The target is profilin from the TACK group: MAQQTKKQLVHDLDFDLIFECSDSIRFVGICTTHGQLLDAKYRNGISPLLSDSGLQFSVMKSSIRHATRLDPEGNLGKPEYSITSYENVKRATIPIDSHLLLLVSFEKKADEGVIMKKILEIIKFSS

The starting nanobody (both chains are numbered sequentially): QVKLQESGGGLVQPGESLTLSCAVSVRVSDINELGWYRQAPGKQREMVASISSRGITNYLDSVKGRFTVSRDNTKNTVKLQMNSLKPEDTAIYYCNALRLRNSRLRNYWGQGTQVTVSS

Predicted starting complex, target first:
């Protein structure tokens, strides 16, 4: 366990550290790249925009969209994140290993560049 | 604290089968995802197979149809049946447990078991 490798594909992660990246973060979840939601949390006081079944469907769709973003030639490297800006919310998908995706939603007004930079720092230093 | 112990590795010829087993020190119902990773020399560790607490399985594409992951909740074990083994399956195989509790994702690993497929 002494060897730190940046290419280790399974990370420890605390959702509270993700929420601390911005007060605008509404939701944090973890799913497999095949669309199974493993755990999720809304910030206290946030009413979900989706039903439980809607969330499961949305997670499945996020995993499919992630798969379509893989670089077929391999020249661009691995995707680090993607963001979709909806009229009412922004949502990010962040691969955290070869089979897990971190899902984050945040308020429309949020600075997505700042949020992603902070989240990527947490992921790179999680061990 | 979750402890994992692999067994069942060894040296086999191409086309042969092996069964890996992993004993888990806690009830597997307390674990969100159990699985197997492998690491060949000079390569990154990669997920081979996983099974969720709800029984949903996922497989690396190159092993689909040849490998089967299963768990036994009463014996607190997870197994990997590996059929039609190929030299490219040669690696150290690690048992993994993924626990999500109190919004904390934690990974636990076994020490690994060597699988060698010779020509």
């Amino acid at each position: 366990m002494a060897q730190q490798t940046k290419k280790q594909l399974v990370h420890d992660l605390d959702f509270d550290l993700i929420f601390e990246c911005s007060d605008s973060i509404r939701f944090v979840g973890i799913c497999t790249t095949h669309g199974q939601l493993l755990d999720a949390k809304y910030r206290n006081g946030i009413s979900p925009l989706l039903s439980d079944s809607g969330l499961q469907f949305s997670v499945m769709k996020s995993s499919i969209r992630h798969a379509t973003r893989l670089d077929p030639e391999g020249n661009l490297g691995k995707p680090e994140y993607s963001i979709t800006s909806y009229e009412n919310v922004k949502r990010a998908t962040i691969p955290i290993d070869s089979h897990l995706l971190l899902l984050v939603s945040f308020e429309k007004k949020a600075d997505e560049g700042v949020i992603m930079k902070k989240i990527l720092e947490i992921i790179k230093f999680s061990s | 604290q979750v402890k994992l112990q692999e067994s069942g590795g060894g040296l086999v010829q191409p086309g042969e089968s092996l069964t890996l087993s992993c004993a888990v020190s806690v009830r597997v119902s307390d674990i969100n995802e159990l699985g197997w990773y492998r690491q060949a020399p000079g390569k990154q560790r990669e997920m081979v197979a996983s099974i969720s607490s709800r029984g949903i399985t996922n497989y690396l594409d190159s092993v689909k149809g040849r490998f089967t992951v299963s768990r036994d909740n009463t014996k607190n074990t997870v197994k990997l049946q590996m059929n039609s083994l190929k030299p490219e399956d040669t690696a150290i195989y690690y048992c993994n447990a993924l626990r999500l509790r109190n919004s904390r994702l934690r990974n636990y690993w076994g020490q690994g078991t060597q699988v060698t497929v010779s020509s």

Every structure and binding outcome here is a prediction, with no measured affinity behind it.

## Candidate 1

Problem: What do the binder mutations I56Q in CDR2 and S103G in CDR3 do together?

Solution: They give a predicted gain and become the current lead. Position 56 moves from the target's Gln36 to His34. Gly103 keeps serine's backbone hydrogen bond with target Phe15, gives up the packing there, and adds a backbone bond to Asp39. Binder Trp109 reaches target Leu9, while binder Tyr37 loses its bond to His99. Neither mutation can take sole credit.

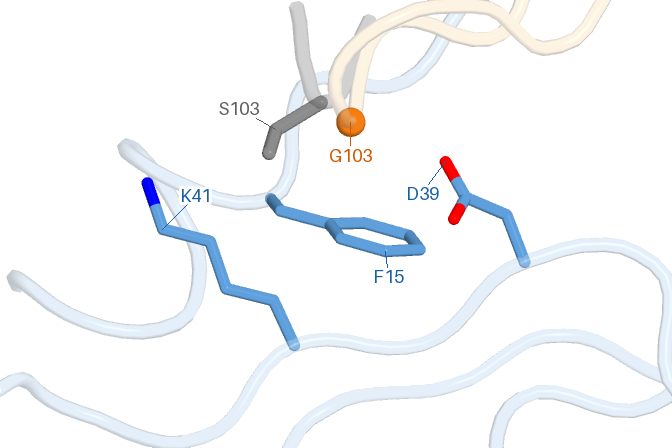
S103G, with the old side chain gray, the new residue orange, and target Phe15, Asp39 and Lys41 blue. Only one of the repeated predictions is pictured each time, with dashes for its possible hydrogen bonds; a bond that most other predictions lack is treated as absent in the text.

## Candidate 2

Problem: How does E33K in CDR1 fare alongside R104S in CDR3?

Solution: The predicted loss is large, with no reliable pose. In the current lead, Glu33 only grazes target Thr32 and His99, and Arg104 only brushes Leu13 and Asp14. Such light contacts do not explain the result, though both mutations alter charge.

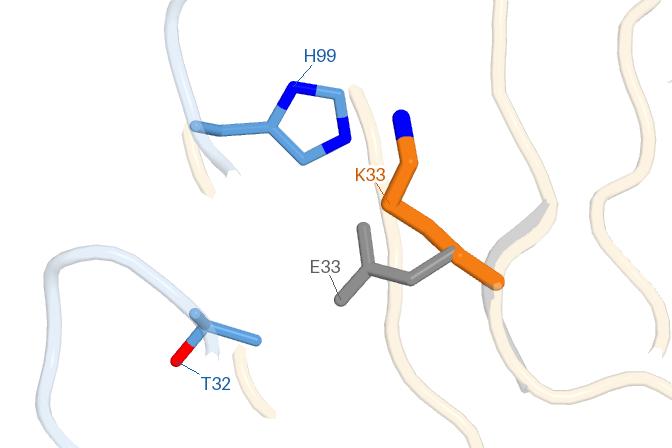
E33K overlaid on the earlier pose, beside target Thr32 and His99.

## Candidate 3

Problem: What follows from L100H in CDR3?

Solution: A large predicted loss follows. Binder Leu100 rests against target Phe15, Ile30, Leu38 and Asp39, whereas the histidine variant cannot be placed with confidence. A polar ring probably suits this mostly hydrophobic patch poorly.

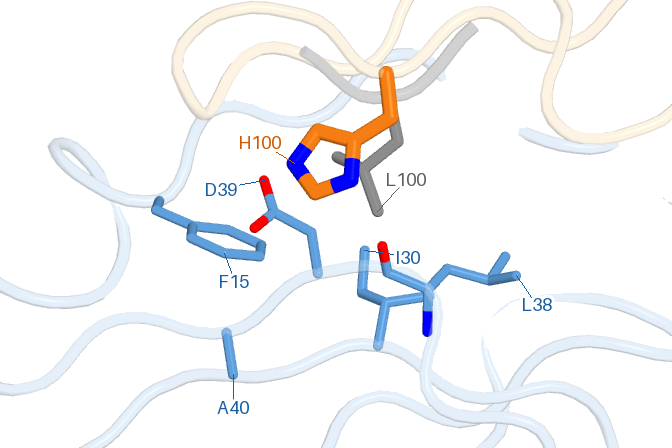
L100H overlaid on the earlier pose, near target Phe15, Ile30, Leu38 and Asp39.

## Candidate 4

Problem: What about L100F at the same site?

Solution: This too is a large predicted loss, without a dependable pose. Phenylalanine is hydrophobic, so that property alone is not enough. Both rings fare badly, suggesting that the patch prefers leucine's smaller, branched shape.

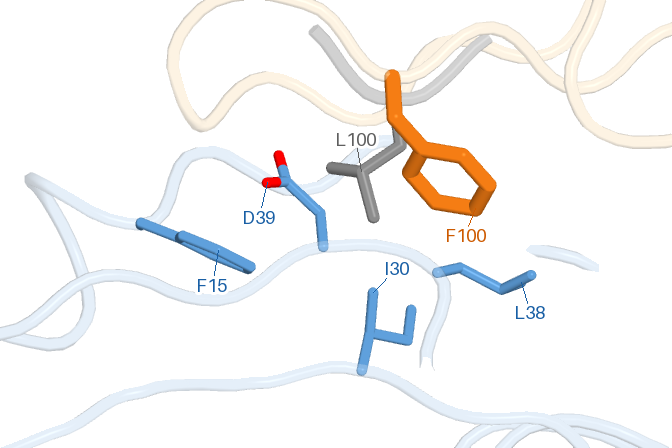
L100F with target Phe15, Ile30, Leu38 and Asp39.

## Candidate 5

Problem: What is the effect of G103A in CDR3?

Solution: One added methyl group brings a large predicted loss and an uncertain pose. Gly103 bonds to target Phe15 and Asp39 through its backbone, perhaps using a conformation that side chains discourage. The starting serine also bonded to Phe15, but not to Asp39.

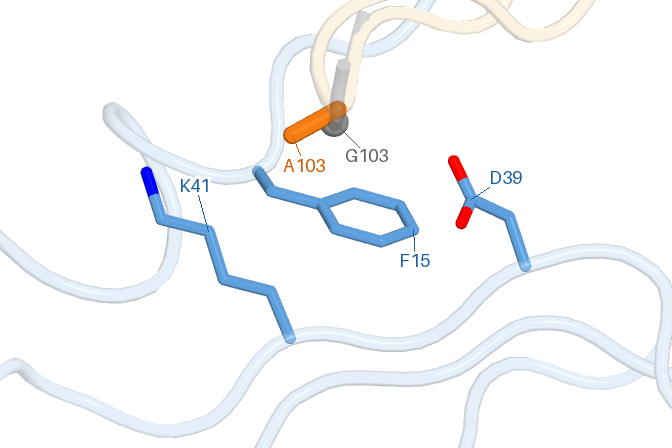
G103A with target Phe15, Asp39 and Lys41.

## Candidate 6

Problem: What happens when N58L in CDR2 joins R106E in CDR3?

Solution: Predicted binding suffers a large loss, and no trustworthy pose emerges. Asn58 hydrogen-bonds to target His34, which a leucine side chain cannot do. Arg106 lies against target Asp12 and forms a salt bridge with Asp14, so glutamate may be repelled. Either mutation could be responsible.

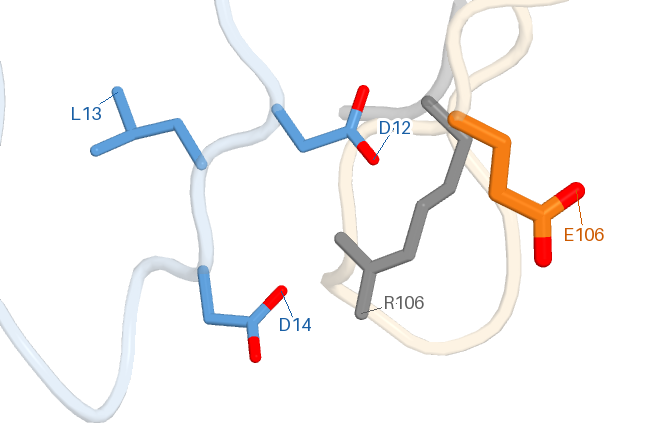
R106E overlaid on the earlier pose, near target Asp12, Leu13 and Asp14.

## Candidate 7

Problem: How does N107Y in CDR3 compare with the current lead?

Solution: It yields a predicted gain and takes over as the current lead. Tyr107 gives up asparagine's hydrogen bond to the backbone of target Val10, but retains the Val10 packing and the backbone bond to Asp12. It also lies against His11 and bonds to Asp97. A long ring with a polar tip plausibly spans these sites better, although binder Gln56 and Trp109 lose their packing.

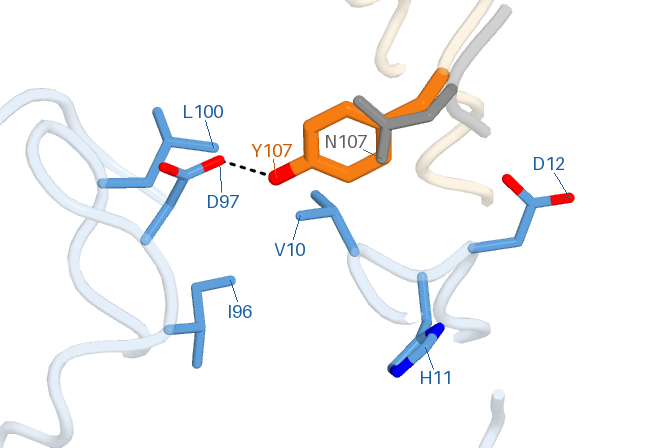
N107Y with target Val10, His11, Asp12 and Asp97.

## Candidate 8

Problem: What does L105P do to CDR3?

Solution: The result is a large predicted gain, making this the current lead. Leu105 touched target Leu13 and Ile30 and shared a backbone bond with Leu13. In a shifted pose, Pro105 instead rests on target His11 and Leu100.

Binder Asn102 now bonds to the target's Phe15 backbone and to Asp16, and binder Asn32 to the Leu38 backbone. Binder Leu100 and Gly103 let go of Phe15, and Arg106 loses its packing on Asp12. Proline restricts the backbone and may hold the loop in a better-fitting shape.

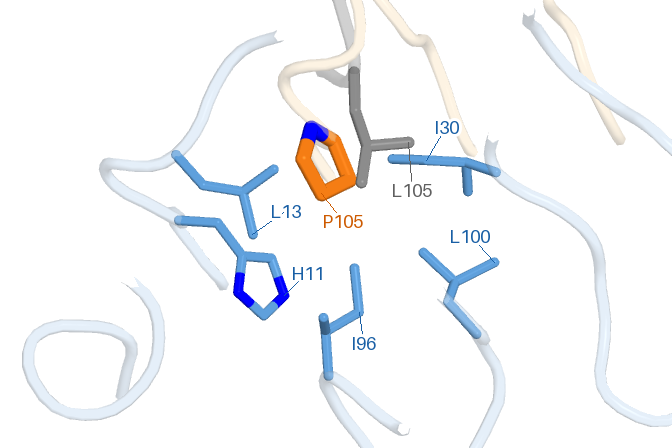
L105P with target His11, Leu13, Ile30 and Leu100.

## Candidate 9

Problem: Does T57Y in CDR2 make a difference?

Solution: Predicted binding is essentially unchanged, so the current lead stays. Threonine and tyrosine both just skim target Gln36, which may explain the tolerance. New contacts from binder Met47 to target His34 and from Arg54 to the Leu37 backbone bring no clear benefit.

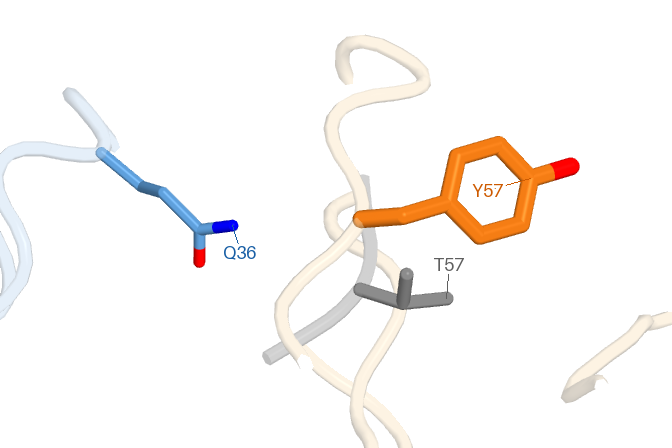
T57Y beside target Gln36.

## Candidate 10

Problem: What does G103S, restoring the original serine, do here?

Solution: It causes a large predicted loss and leaves the pose unresolved. Gly103's backbone bond to target Asp39 may depend on glycine's flexibility. This isolates glycine's advantage in the current lead, though not necessarily in the starting loop.

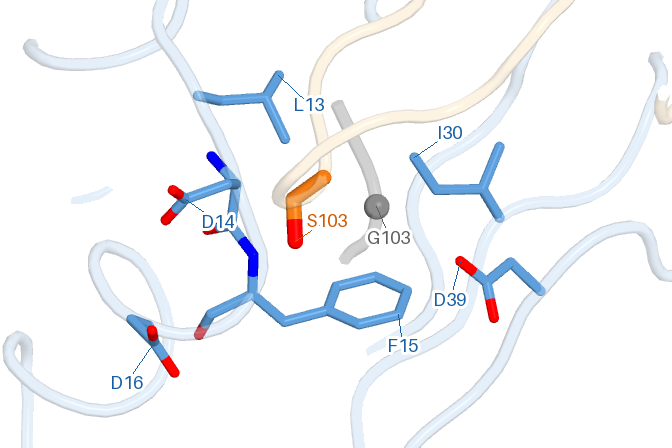
G103S overlaid on the earlier pose, near target Phe15, Asp16 and Asp39.

## Candidate 11

Problem: How do G103F and R106N combine in CDR3?

Solution: Together they produce a large predicted loss. The binder adopts a different pose, with Phe103 against target Asp14, Phe15, Leu17, Ile18, Ile30, Leu102 and Ile123 in place of glycine's bond to Asp39. Arg106 touched target Val10, while Asn106 has no lasting contact. The extensive new packing does not compensate, and the mutations' effects cannot be separated.

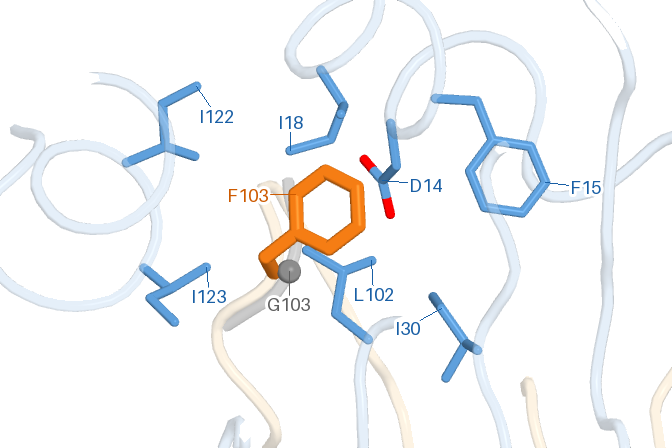
G103F with the old binder overlaid on the new pose, near target Phe15, Ile18, Ile30 and Leu102.

## Candidate 12

Problem: Where does L98Y in CDR3 leave the design?

Solution: It ends in a large predicted loss, with no convincing placement. Binder Leu98 makes a hydrophobic contact with the target's Leu100, and tyrosine may be too bulky or polar to replace it.

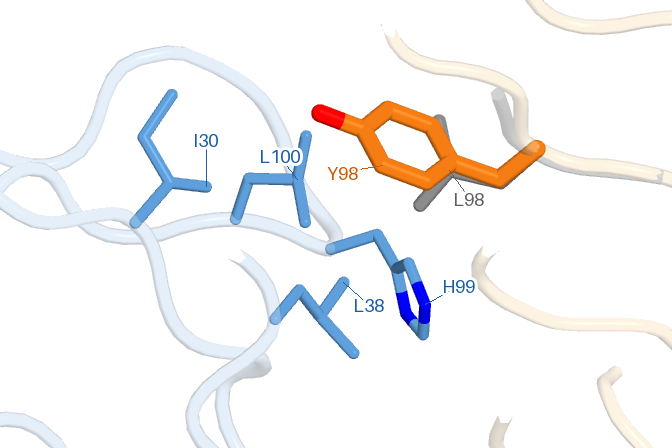
L98Y overlaid on the earlier pose, near target Ile30, Leu38, His99 and Leu100.

## Candidate 13

Problem: What comes of N102F in CDR3?

Solution: The prediction is a large loss. Asn102 bonds to the target's Phe15 backbone and Asp16, whereas Phe102 merely rests on Asp14. The pose shifts, costing binder Asn58 its bond to His34 and binder Leu100 and Gly103 their contacts with Asp39. New contacts with target His34, Gln36 and Ser126 do not make up for this. A small polar residue seems better suited here.

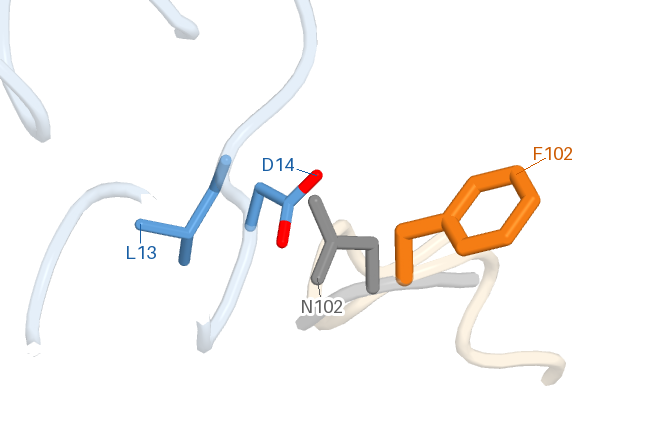
N102F with the old binder overlaid on the new pose, beside target Leu13 and Asp14.

## Candidate 14

Problem: How does the design respond to E33M in CDR1?

Solution: It shows a large predicted loss. Glu33 hydrogen-bonds to target His99 in the current lead, and methionine trades that for packing on Thr32 and Leu38. As the pose shifts, binder Ser50 and Gln56 bond to target Gln36, and Arg104 swaps its Asp14 packing for Val10. Glutamate's polar end probably helps position the binder.

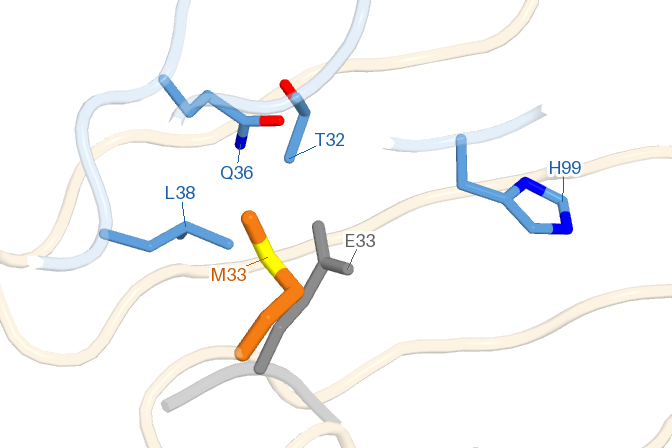
E33M with target Thr32, Gln36, Leu38 and His99.

## Candidate 15

Problem: What is the outcome of P105D in CDR3?

Solution: A large loss is predicted, and the pose becomes doubtful. Aspartate removes proline's constraint and puts a charge where the ring met target His11 and Leu100. With leucine also trailing proline, both rigidity and nonpolar character may matter.

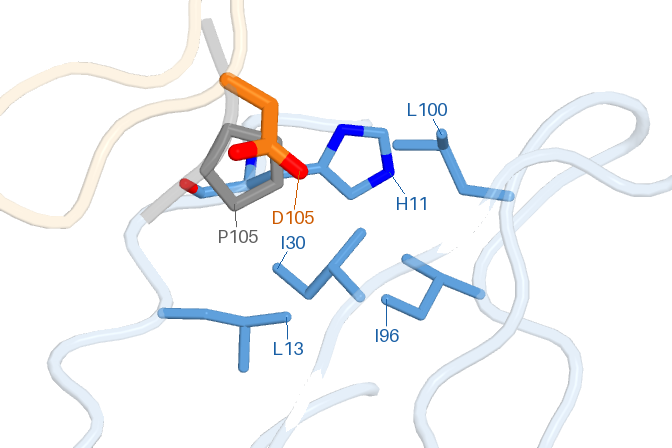
P105D with target His11, Leu13, Ile96 and Leu100.

## Candidate 16

Problem: What does G103Y do on its own?

Solution: It leads to a large predicted loss. Glycine's bond to target Asp39 gives way to a bond with the Asp14 backbone and packing on Leu13, Asp14, Leu17, Ile18, Val28, Ile30 and Leu102. The shifted binder gains some contacts elsewhere, but Asn32 releases target Leu38 and Asn58 releases His34. The ring appears to find room at the expense of other anchors.

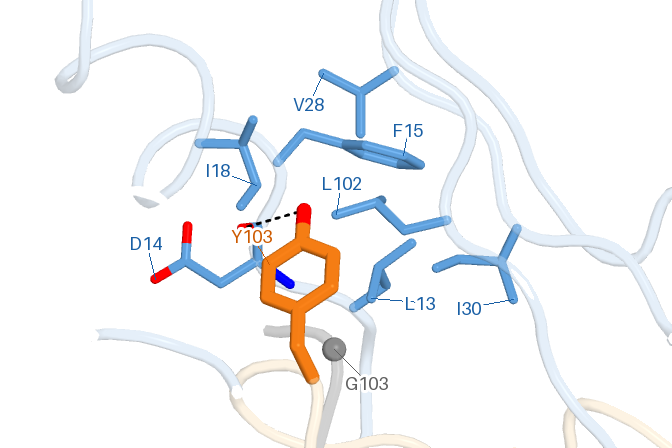
G103Y with the old binder overlaid on the new pose, near target Leu13, Asp14, Ile18 and Ile30.

## What this target wants

Candidate 8 is the best overall. It carries I56Q, S103G, L105P and N107Y, and shows a large predicted gain over the start with a confidently modelled interface.

Its sequence: QVKLQESGGGLVQPGESLTLSCAVSVRVSDINELGWYRQAPGKQREMVASISSRGQTNYLDSVKGRFTVSRDNTKNTVKLQMNSLKPEDTAIYYCNALRLRNGRPRYYWGQGTQVTVSS

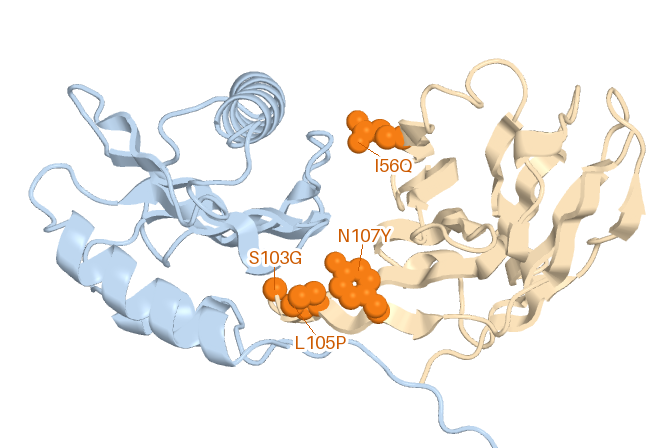
The final complex, with the target pale blue, the binder pale orange and the mutated side chains as orange spheres.

The predictions favor an interface carried mainly by CDR3. Binder Leu98 meets target Leu100, and binder Leu100 covers Ile30, Leu38 and Asp39, with leucine preferred over the rings tried. The loop then favors polar Asn102 at target Phe15 and Asp16, glycine at 103 bonding to Asp39, rigid Pro105 on His11 and Leu100, and Tyr107 reaching Asp97. Arg104 forms a salt bridge with target Asp14 and Arg106 touches Val10, though neither was mutated alone.

Outside CDR3, the models favor hydrogen-bonding partners: Glu33 for target His99, Asn32 for the Leu38 backbone and Asn58 for His34, with only Glu33 tested singly. Position 57 tolerates tyrosine without benefit.

The predictions argue against rings at binder positions 98, 100 and 102, the side chains tried at 103, aspartate at 105, and replacing the glutamate at 33. They also caution against extra hydrophobic packing that displaces the binder from its polar anchors.